Q: What surface of the target does this binder cover?

A: The target is a transposase, possibly just one domain of it. The binder, an antibody Fv, covers a cysteine-rich loop, a nearby loop with aromatic and basic residues, and a stretch near the C-terminus. All structures and binding effects here are computational predictions, with no experimental measurement behind them.

Q: Here is the target sequence: MREWVCGCCGRWRVSVELIHGRYRYRLVRRYPARFGGGKDVLGEVGTVAELEELLRRLTPLTLADLYEAA

And here is the starting design: VH: QVQLVQSGAEVKKPGASVKVSCKAFGYTFTRHFIHWVRQAPGQGLEWVGWINPNSGRTNYAQKFQGRVTMTRDTSISTAYMELSRLRSDDTAVYYCARVTPGRGHFDIWGQGTMVTVSS VL: DIQMTQSPSSVSASVGDRVTIACRASESIGFYLNWYQQRPGKAPQLLIYADGKLQSGVPSRFSGSGSGTDFTLTINSLQPEDFATYYCQQHYSTSSTFGGGTKLEIK

Predicted structure:
């Protein structure tokens, strides 16, 4: 699983998941370990173009504002 | 050694503009947002805005919208903040600070630049 | 913008005391709150981030707690170097904001 993170605030992350044999881009918010370490899926799309639209609709960010997590 | 080094102190008259620089060392400049935070003498911290050095995208606090411009020059790993139409209550130390992606906290701060606006 | 209210604005305490500092957000910010320490004449330094984690090099006498709108910084057994001003900072919004600060002075 690969993850991209917001460079500005820490609120938004994008993960690439394999679901039913297809890669999916998921805009997520992760909880800290003291809250069980779960995640909320804020949206899920199948292409990068759709991910750009999802970010535009739900966040003030563009793809250029996301960085690959180390 | 990771650090941010800012330009020297400035003295300005009301109505002028000031441009503060912030040069990054020891890390990949384009991989971290740069935030600007100011502090008037004896006062608290006030967030001014951020710049994404990779794209040049910016976000400014509402209070500074229309008066602040943040830019960068990636060839010399330097961010800039310009504040126009200065007034006496803009007198402050201006800090740049680096954000760790995905964390939203300022892990490295510049030394600060004193900007004095006097009539 | 999300408003951050710190209390008290100042506190006098002695070496060895326990001090608590409160920070309240004008709306729920989940767990997206950081704490900074600023010594006179110096840039602020990160103490505690996101989920109450201590920044590297910060003594274990510092702790952070809270979520939603109400957050607390606790300093156990104050040391001389802890007399400084403390700021909370929300990073829930892309437009970050700081609390007004709490000045911790020696009694």
């Amino acid at each position: 699983m690969r993850e991209w993170v917001c460079g500005c605030c820490g609120r938004w992350r994008v993960s690439v998941e394999l679901i039913h044999g297809r890669y999916r881009y998921r805009l997520v918010r992760r909880y800290p370990a003291r809250f069980g370490g779960g995640k909320d899926v804020l949206g899920e799309v199948g292409t990068v173009a759709e991910l750009e639209e999802l970010l535009r609709r739900l966040t003030p960010l563009t793809l250029a504002d996301l960085y690959e997590a180390a | 050694q990771v650090q941010l080094v800012q330009s020297g102190a400035e003295v300005k008259k009301p109505g002028a503009s000031v441009k503060v620089s912030c040069k990054a060392f020891g890390y990949t400049f384009t991989r971290h947002f740069i935030h600007w935070v100011r502090q008037a003498p004896g006062q608290g911290l006030e967030w001014v805005g951020w710049i994404n050095p990779n794209s040049g995208r910016t976000n400014y606090a509402q209070k500074f919208q229309g008066r602040v411009t943040m830019t960068r020059d990636t060839s010399i790993s330097t961010a800039y903040m310009e504040l126009s139409r200065l007034r006496s209550d803009d007198t402050a130390v201006y800090y740049c600070a680096r954000v760790t992606p995905g964390r939203g906290h300022f892990d490295i701060w510049g030394q600060g630049t004193m900007v004095t606006v006097s009539s | 913008d999300i408003q951050m209210t710190q209390s008290p604005s100042s506190v006098s305490a002695s070496v060895g005391d326990r001090v608590t500092i409160a920070c309240r957000a004008s709306e729920s910010i989940g767990f997206y709150l950081n704490w900074y320490q600023q010594r006179p004449g110096k840039a602020p330094q990160l103490l505690i981030y996101a989920d109450g984690k201590l920044q590297s090099g910060v003594p274990s006498r510092f702790s952070g707690s809270g979520s939603g709108t109400d957050f607390t910084l606790t300093i156990n057994s104050l040391q001389p170097e802890d007399f400084a001003t403390y700021y909370c900072q929300q990073h829930y919004s892309t437009s970050s904001t700081f609390g007004g600060g709490t000045k911790l002075e020696i009694k």

How are the residues labelled?

A: H: and L: mark the binder's heavy and light chains, and residues without a prefix belong to the target. Numbering runs sequentially along each chain.

Q: Trial 1 puts leucine in place of L:Phe31, which rests against Pro32 and Phe35, and serine in place of L:Thr94, which meets Cys8 and Pro60. What happens?

A: The pair ranks worse than the start and yields no reliable pose. Both mutations trim nonpolar surface, which may cost packing, but their effects cannot be separated.

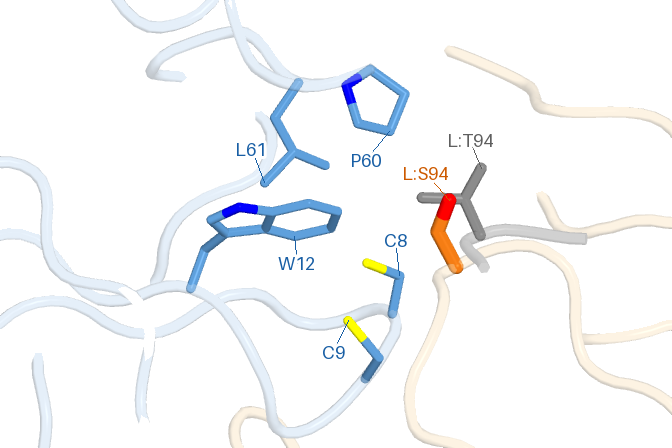
Serine in place of L:Thr94 near Cys8, Trp12 and Pro60, with the old side chain gray, the new one orange and target residues blue. In every panel, a dashed line is a polar contact in that particular model; the discussion ignores those that don't recur across predictions.

Q: Trial 2 puts glutamine in place of L:Phe31 alone, at that same CDR-L1 contact with Pro32 and Phe35. How does it fare?

A: It is strongly disfavored by the calculation, so the start remains the running best. The complex cannot be placed with confidence. In the starting arrangement, a polar amide probably substitutes poorly for a ring lying against two nonpolar residues.

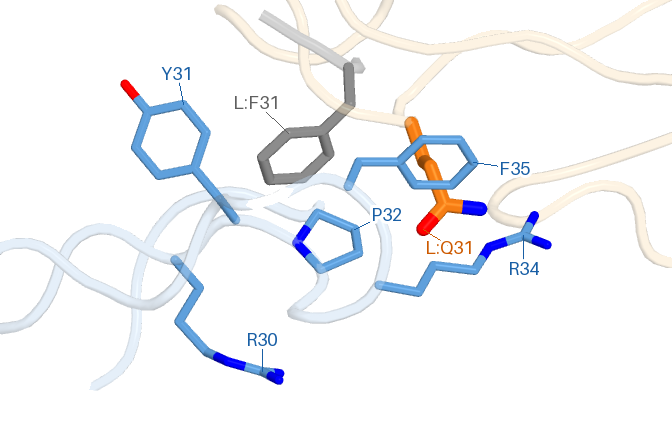
Glutamine in place of L:Phe31, with Tyr31, Pro32 and Phe35 of the target.

Q: Trial 3 has glycine in place of L:His91, a CDR-L3 residue that hydrogen-bonds to the backbone of Cys9. What follows?

A: It ranks better and becomes the running best. L:Gly91 forms a backbone-to-backbone hydrogen bond with Gly10, as L:Tyr92 now does with Arg11. L:Glu27 gains a salt bridge to Arg11, and the H:Gly102 backbone bonds to Arg13. Light-chain framework contacts with Arg34 and Phe35 disappear, along with H:Pro101's packing against Tyr67. Removing the side chain plausibly lets CDR-L3 settle against the target's main chain.

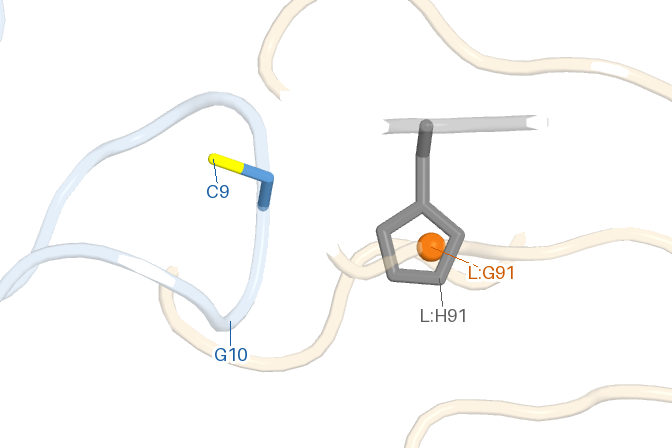
Glycine in place of L:His91, beside Cys9 and Gly10.

Q: Trial 4 combines glutamine in place of L:Phe31, which now has no consistent contact, with proline in place of L:Thr94, which touches Cys8, Pro60 and Leu61. What is the result?

A: The pair is predicted to be beneficial, and both mutations carry forward. L:Gln31 lies against Tyr31 and hydrogen-bonds to it, while L:Pro94 nestles among Cys9, Arg11, Trp12 and Pro60. H:Pro101 regains Tyr67, although H:Arg57 loses a hydrogen bond to Thr62 and packing against Asp65, and H:Gly102 releases Arg13.

Proline's rigid ring may suit this largely nonpolar patch, and glutamine may be tolerable now because the phenylalanine is already disengaged. Neither can take sole credit.

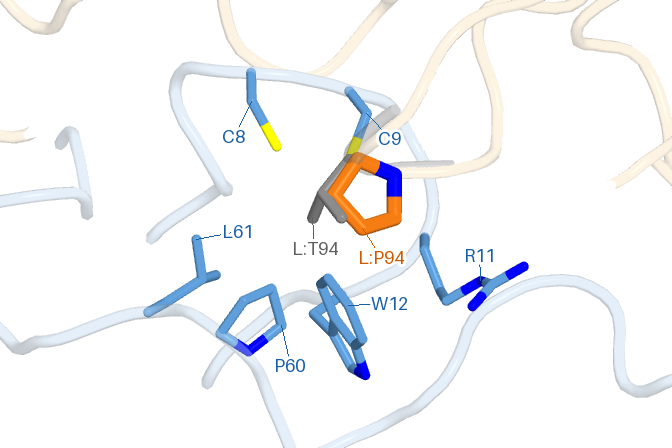
Proline in place of L:Thr94, among Cys9, Arg11, Trp12 and Pro60.

Q: Trial 5 puts histidine in place of H:Phe33, valine in place of H:Trp50 and tryptophan in place of H:Gly102. The phenylalanine covers Gly7, Cys8, Asp65 and Tyr67, the original tryptophan meets Cys8, and the glycine shares a backbone hydrogen bond with Cys6. How does this compare?

A: It is far inferior by the score, and no trustworthy pose emerges. Lost aromatic cover around Cys8 or crowding beside Cys6 could each contribute.

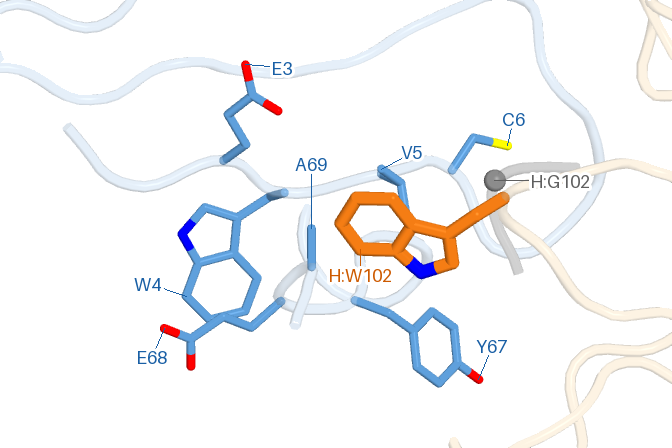
Tryptophan in place of H:Gly102, laid onto the earlier design's pose near Val5, Cys6 and Tyr67.

Q: Trial 6 uses tryptophan in place of H:Asn54, which only grazes Tyr67, and phenylalanine in place of H:Gly102, the backbone partner of Cys6. What is predicted?

A: The combination ranks far worse, with its placement unresolved. A ring at H:102 may obstruct the close backbone approach, though the added bulk at H:54 could also be responsible.

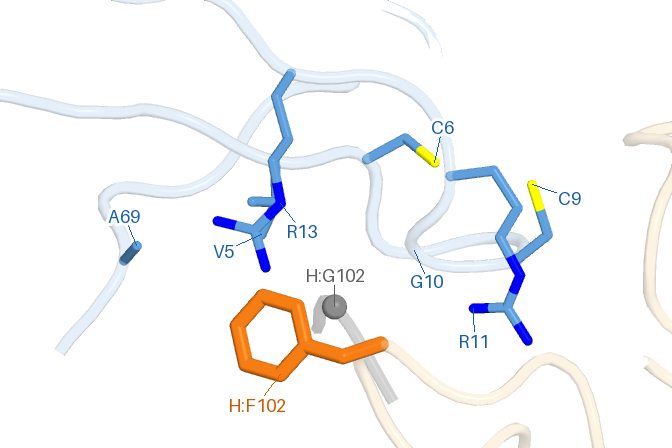
Phenylalanine in place of H:Gly102, with Val5, Cys6 and Arg13.

Q: Trial 7 has phenylalanine in place of H:Pro101, which leans on Tyr67, and glutamate in place of L:Tyr32, which contacts Gly10 and Tyr31 and hydrogen-bonds to Arg30. And the outcome?

A: It is predicted to be strongly deleterious. There is no dependable structure to inspect, but losing proline might reshape CDR-H3, and glutamate might put a charge where it lacks a partner.

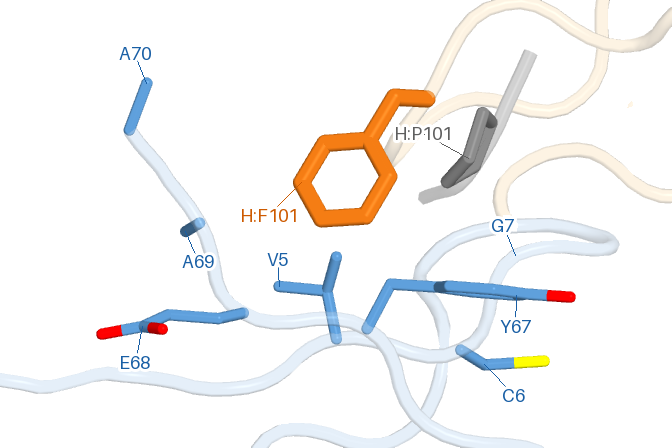
Phenylalanine in place of H:Pro101, near Val5, Gly7 and Tyr67.

Q: Trial 8 puts threonine in place of H:Ser55, threonine in place of L:Tyr32 and glutamate in place of L:Tyr92. The serine skims Ala64 and Asp65, and L:Tyr32 still meets Gly10, Arg30 and Tyr31. L:Tyr92 lies against Gly10, Arg11 and Arg30 and bonds to the backbones of Arg11, Arg30 and Tyr31. How do they do?

A: The trio is favored by the calculation and joins the running best. L:Glu92 keeps the backbone bond to Arg11, presses against Arg11 and Tyr31, and forms salt bridges with Arg11 and Arg29. H:Thr55 sits against Ala64, while L:Thr32 just reaches Tyr31. A carboxylate paired with two arginines is an appealing explanation, though this trial does not isolate it.

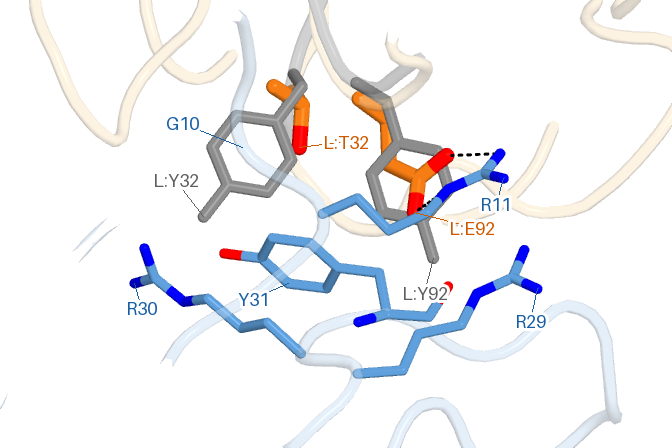
Glutamate in place of L:Tyr92 and threonine in place of L:Tyr32, with Arg11, Arg29 and Tyr31.

Q: Trial 9 brings asparagine in place of H:Phe33, glycine in place of H:Thr55 and tryptophan in place of L:Glu27. The old residues respectively cover the patch around Cys8 and Tyr67, touch Ala64 and form a salt bridge with Arg29. Where does it rank?

A: Far worse than the running best, and without a credible pose. Aromatic packing, a small contact and a charge pair are all exposed to change at once, so the cause stays uncertain.

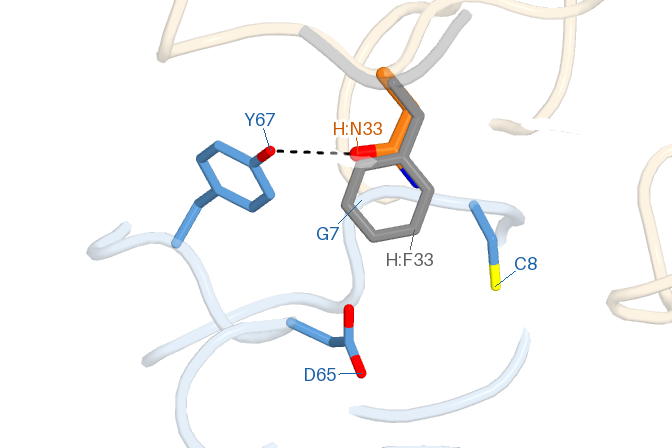
Asparagine in place of H:Phe33, with Gly7, Cys8, Asp65 and Tyr67.

Q: Trial 10 puts tryptophan in place of L:Ser28, which rests on Ala33. What does that do?

A: It is predicted to be about neutral, and serine stays. The tryptophan contacts Gly37 instead, suggesting that this edge has room for bulk but offers little in return.

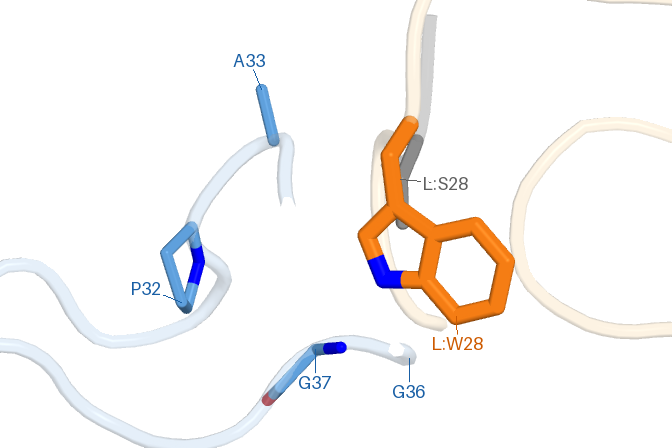
Tryptophan in place of L:Ser28, near Ala33 and Gly37.

Q: Trial 11 pairs isoleucine in place of H:Arg31, which brushes Tyr67, with tryptophan in place of L:Gln31, by now only lightly touching Tyr31. How does it come out?

A: The pair is inferior by the score. H:Ile31 remains marginal, while L:Trp31 lies against Tyr31 and Pro32. L:Glu27 gains a salt bridge to Arg11, and L:Pro94 loses its packing there. These contacts do not clearly explain the decline.

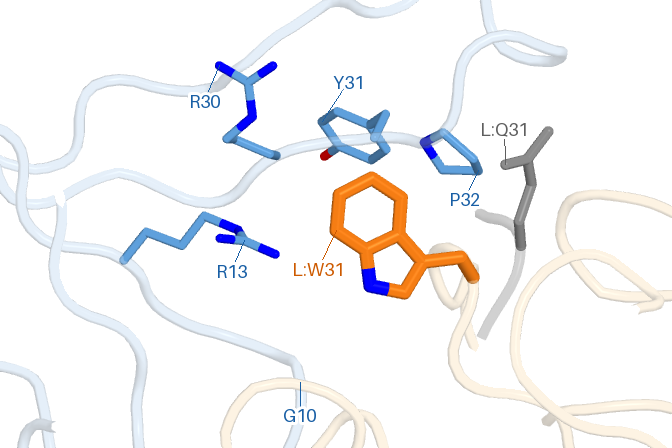
Tryptophan in place of L:Gln31, beside the target's Tyr31 and Pro32.

Q: Trial 12 has isoleucine in place of H:Gly104, in glancing contact with Cys8, Cys9 and Gly10. What is the effect?

A: This single mutation is heavily disfavored by the calculation, and no convincing complex results. A branched side chain probably finds no room beside the cysteine loop, or CDR-H3 may need a backbone shape that glycine readily adopts.

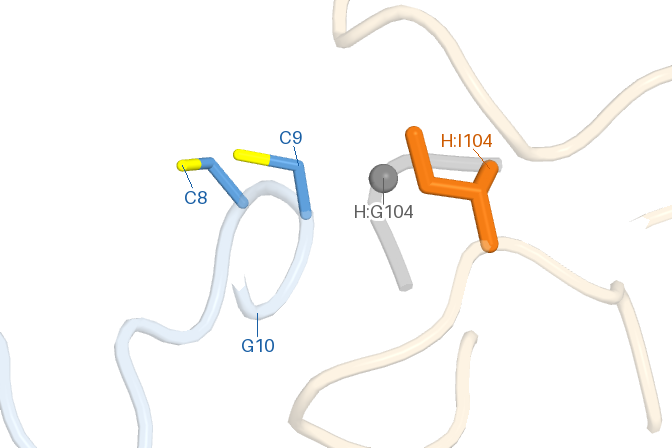
Isoleucine in place of H:Gly104, next to Cys8, Cys9 and Gly10.

Q: Trial 13 puts asparagine in place of H:Pro101, against Tyr67, and aspartate in place of H:Arg103, which skirts Cys9 and Gly10. What happens?

A: The design ranks worse. Both new residues keep similar contacts, but the H:Thr30 backbone loses its hydrogen bond to Tyr67, and H:Thr55 leaves Ala64. A looser or differently charged CDR-H3 may shift the neighboring loops on the target.

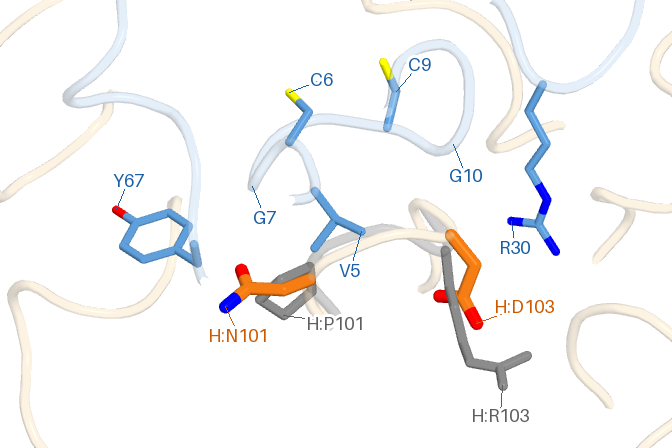
Asparagine in place of H:Pro101 and aspartate in place of H:Arg103, with Cys9, Gly10 and Tyr67.

Q: Trial 14 uses tryptophan in place of L:Glu92, the salt-bridge partner of Arg11 and Arg29. How does it compare?

A: It is predicted to be deleterious, so glutamate stays. Tryptophan lies against Gly10, Arg11 and Arg29 and has a backbone hydrogen bond to Arg11, but the salt bridges vanish. H:Thr55 also loses Ala64, and L:Pro94 loses Arg11. Charge appears to serve this position better than aromatic bulk.

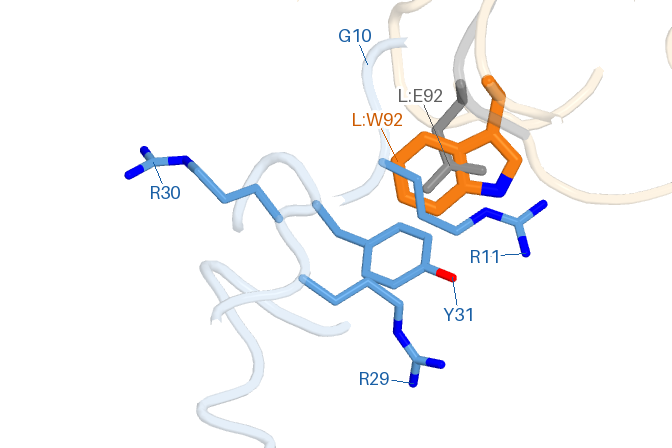
Tryptophan in place of L:Glu92, with Gly10, Arg11 and Arg29.

Q: Trial 15 puts tyrosine in place of L:Glu27, which also forms a salt bridge with Arg29. What is the prediction?

A: The two designs are roughly level by the score, and the running best is unchanged. Tyrosine hardly reaches Arg29, while L:Thr32 gains packing against Tyr31. This salt bridge may be dispensable, perhaps because L:Glu92 already pairs with Arg29.

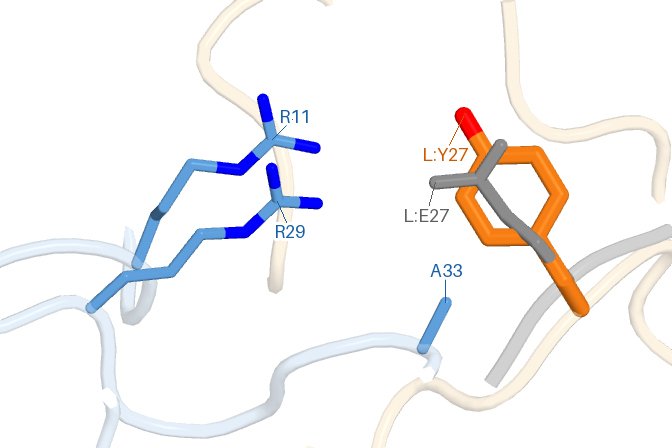
Tyrosine in place of L:Glu27, near Arg11, Arg29 and Ala33.

Q: Trial 16 combines asparagine in place of H:Phe33, over Gly7, Cys8, Asp65 and Tyr67, with glycine in place of L:Ser93, which grazes Cys9 and Arg11. How does it fare?

A: It ranks far worse and has no well-defined pose. Every variant lacking H:Phe33 shares this outcome, which points to the ring's packing, although it is never mutated alone. Glycine could also loosen CDR-L3.

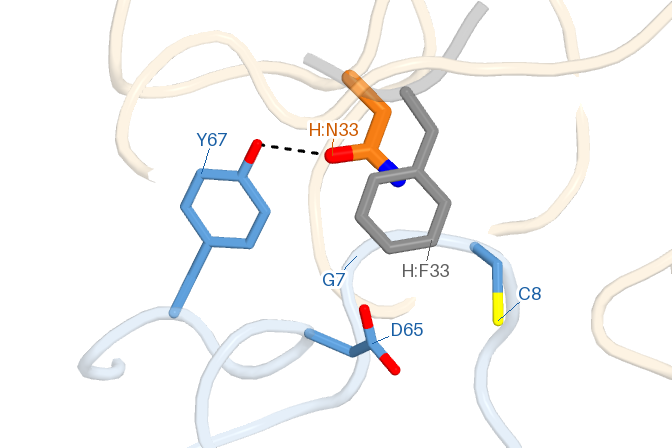
Asparagine in place of H:Phe33, shown against Gly7, Cys8, Asp65 and Tyr67.

Q: Trial 17 has leucine in place of H:His35, isoleucine in place of H:Gly102 and glutamine in place of L:Ser93. The histidine brushes Cys8, the glycine bonds to the Cys6 backbone, and the serine skims Cys9 and Arg11. What results?

A: The set is strongly disfavored by the calculation, leaving the binding geometry uncertain. Crowding at H:102 would fit the tryptophan and phenylalanine variants too, but each comes with other mutations.

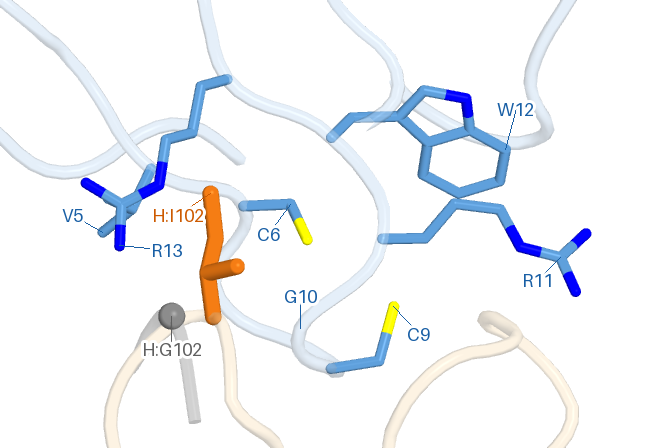
Isoleucine in place of H:Gly102, laid onto the earlier design's pose near Cys6, Cys9 and Arg13.

Q: Which design is best overall?

A: The one from trial 8, which ranks far better than the start and has a moderately confident predicted interface. It carries H:Thr55, L:Gln31, L:Thr32, L:Gly91, L:Glu92 and L:Pro94.

Its sequence is: VH: QVQLVQSGAEVKKPGASVKVSCKAFGYTFTRHFIHWVRQAPGQGLEWVGWINPNTGRTNYAQKFQGRVTMTRDTSISTAYMELSRLRSDDTAVYYCARVTPGRGHFDIWGQGTMVTVSS VL: DIQMTQSPSSVSASVGDRVTIACRASESIGQTLNWYQQRPGKAPQLLIYADGKLQSGVPSRFSGSGSGTDFTLTINSLQPEDFATYYCQQGESPSSTFGGGTKLEIK

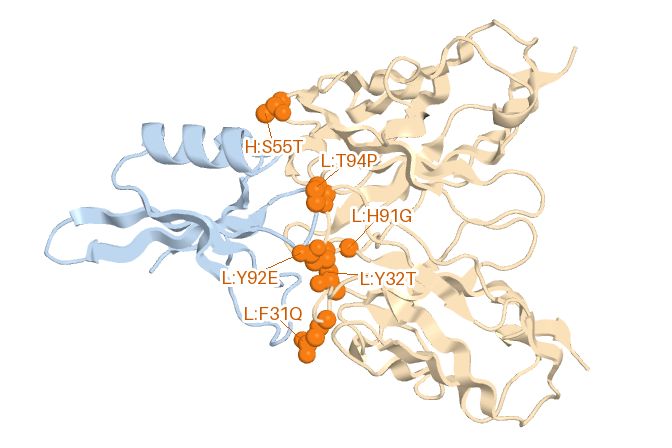
The whole final complex, with the target pale blue, the binder pale orange and side chains that differ from the start as orange spheres.

Q: What does this target want from a binder?

A: The predictions favor close backbone contact with the cysteine loop, through glycines at L:91 and H:102, with another glycine alongside at H:104. They favor glutamate at L:92, facing Arg11 and Arg29, and, with less direct support, proline at L:94 against Trp12 and Pro60.

On the heavy chain, the favored design keeps aromatic H:Phe33 and H:Trp50 around Cys8, H:Pro101 against Tyr67, and polar H:Asn52 and basic H:Arg57 paired with Asp65, though those last two are never varied.

The calculations argue against bulk at the CDR-H3 glycines, losing the H:Phe33 ring or H:Pro101, and trading the L:Glu92 charge for an aromatic. Of those warnings, only H:104 and L:92 rest on single mutations. At the rim, L:27 and L:28 can each accept an aromatic side chain, but with no predicted gain.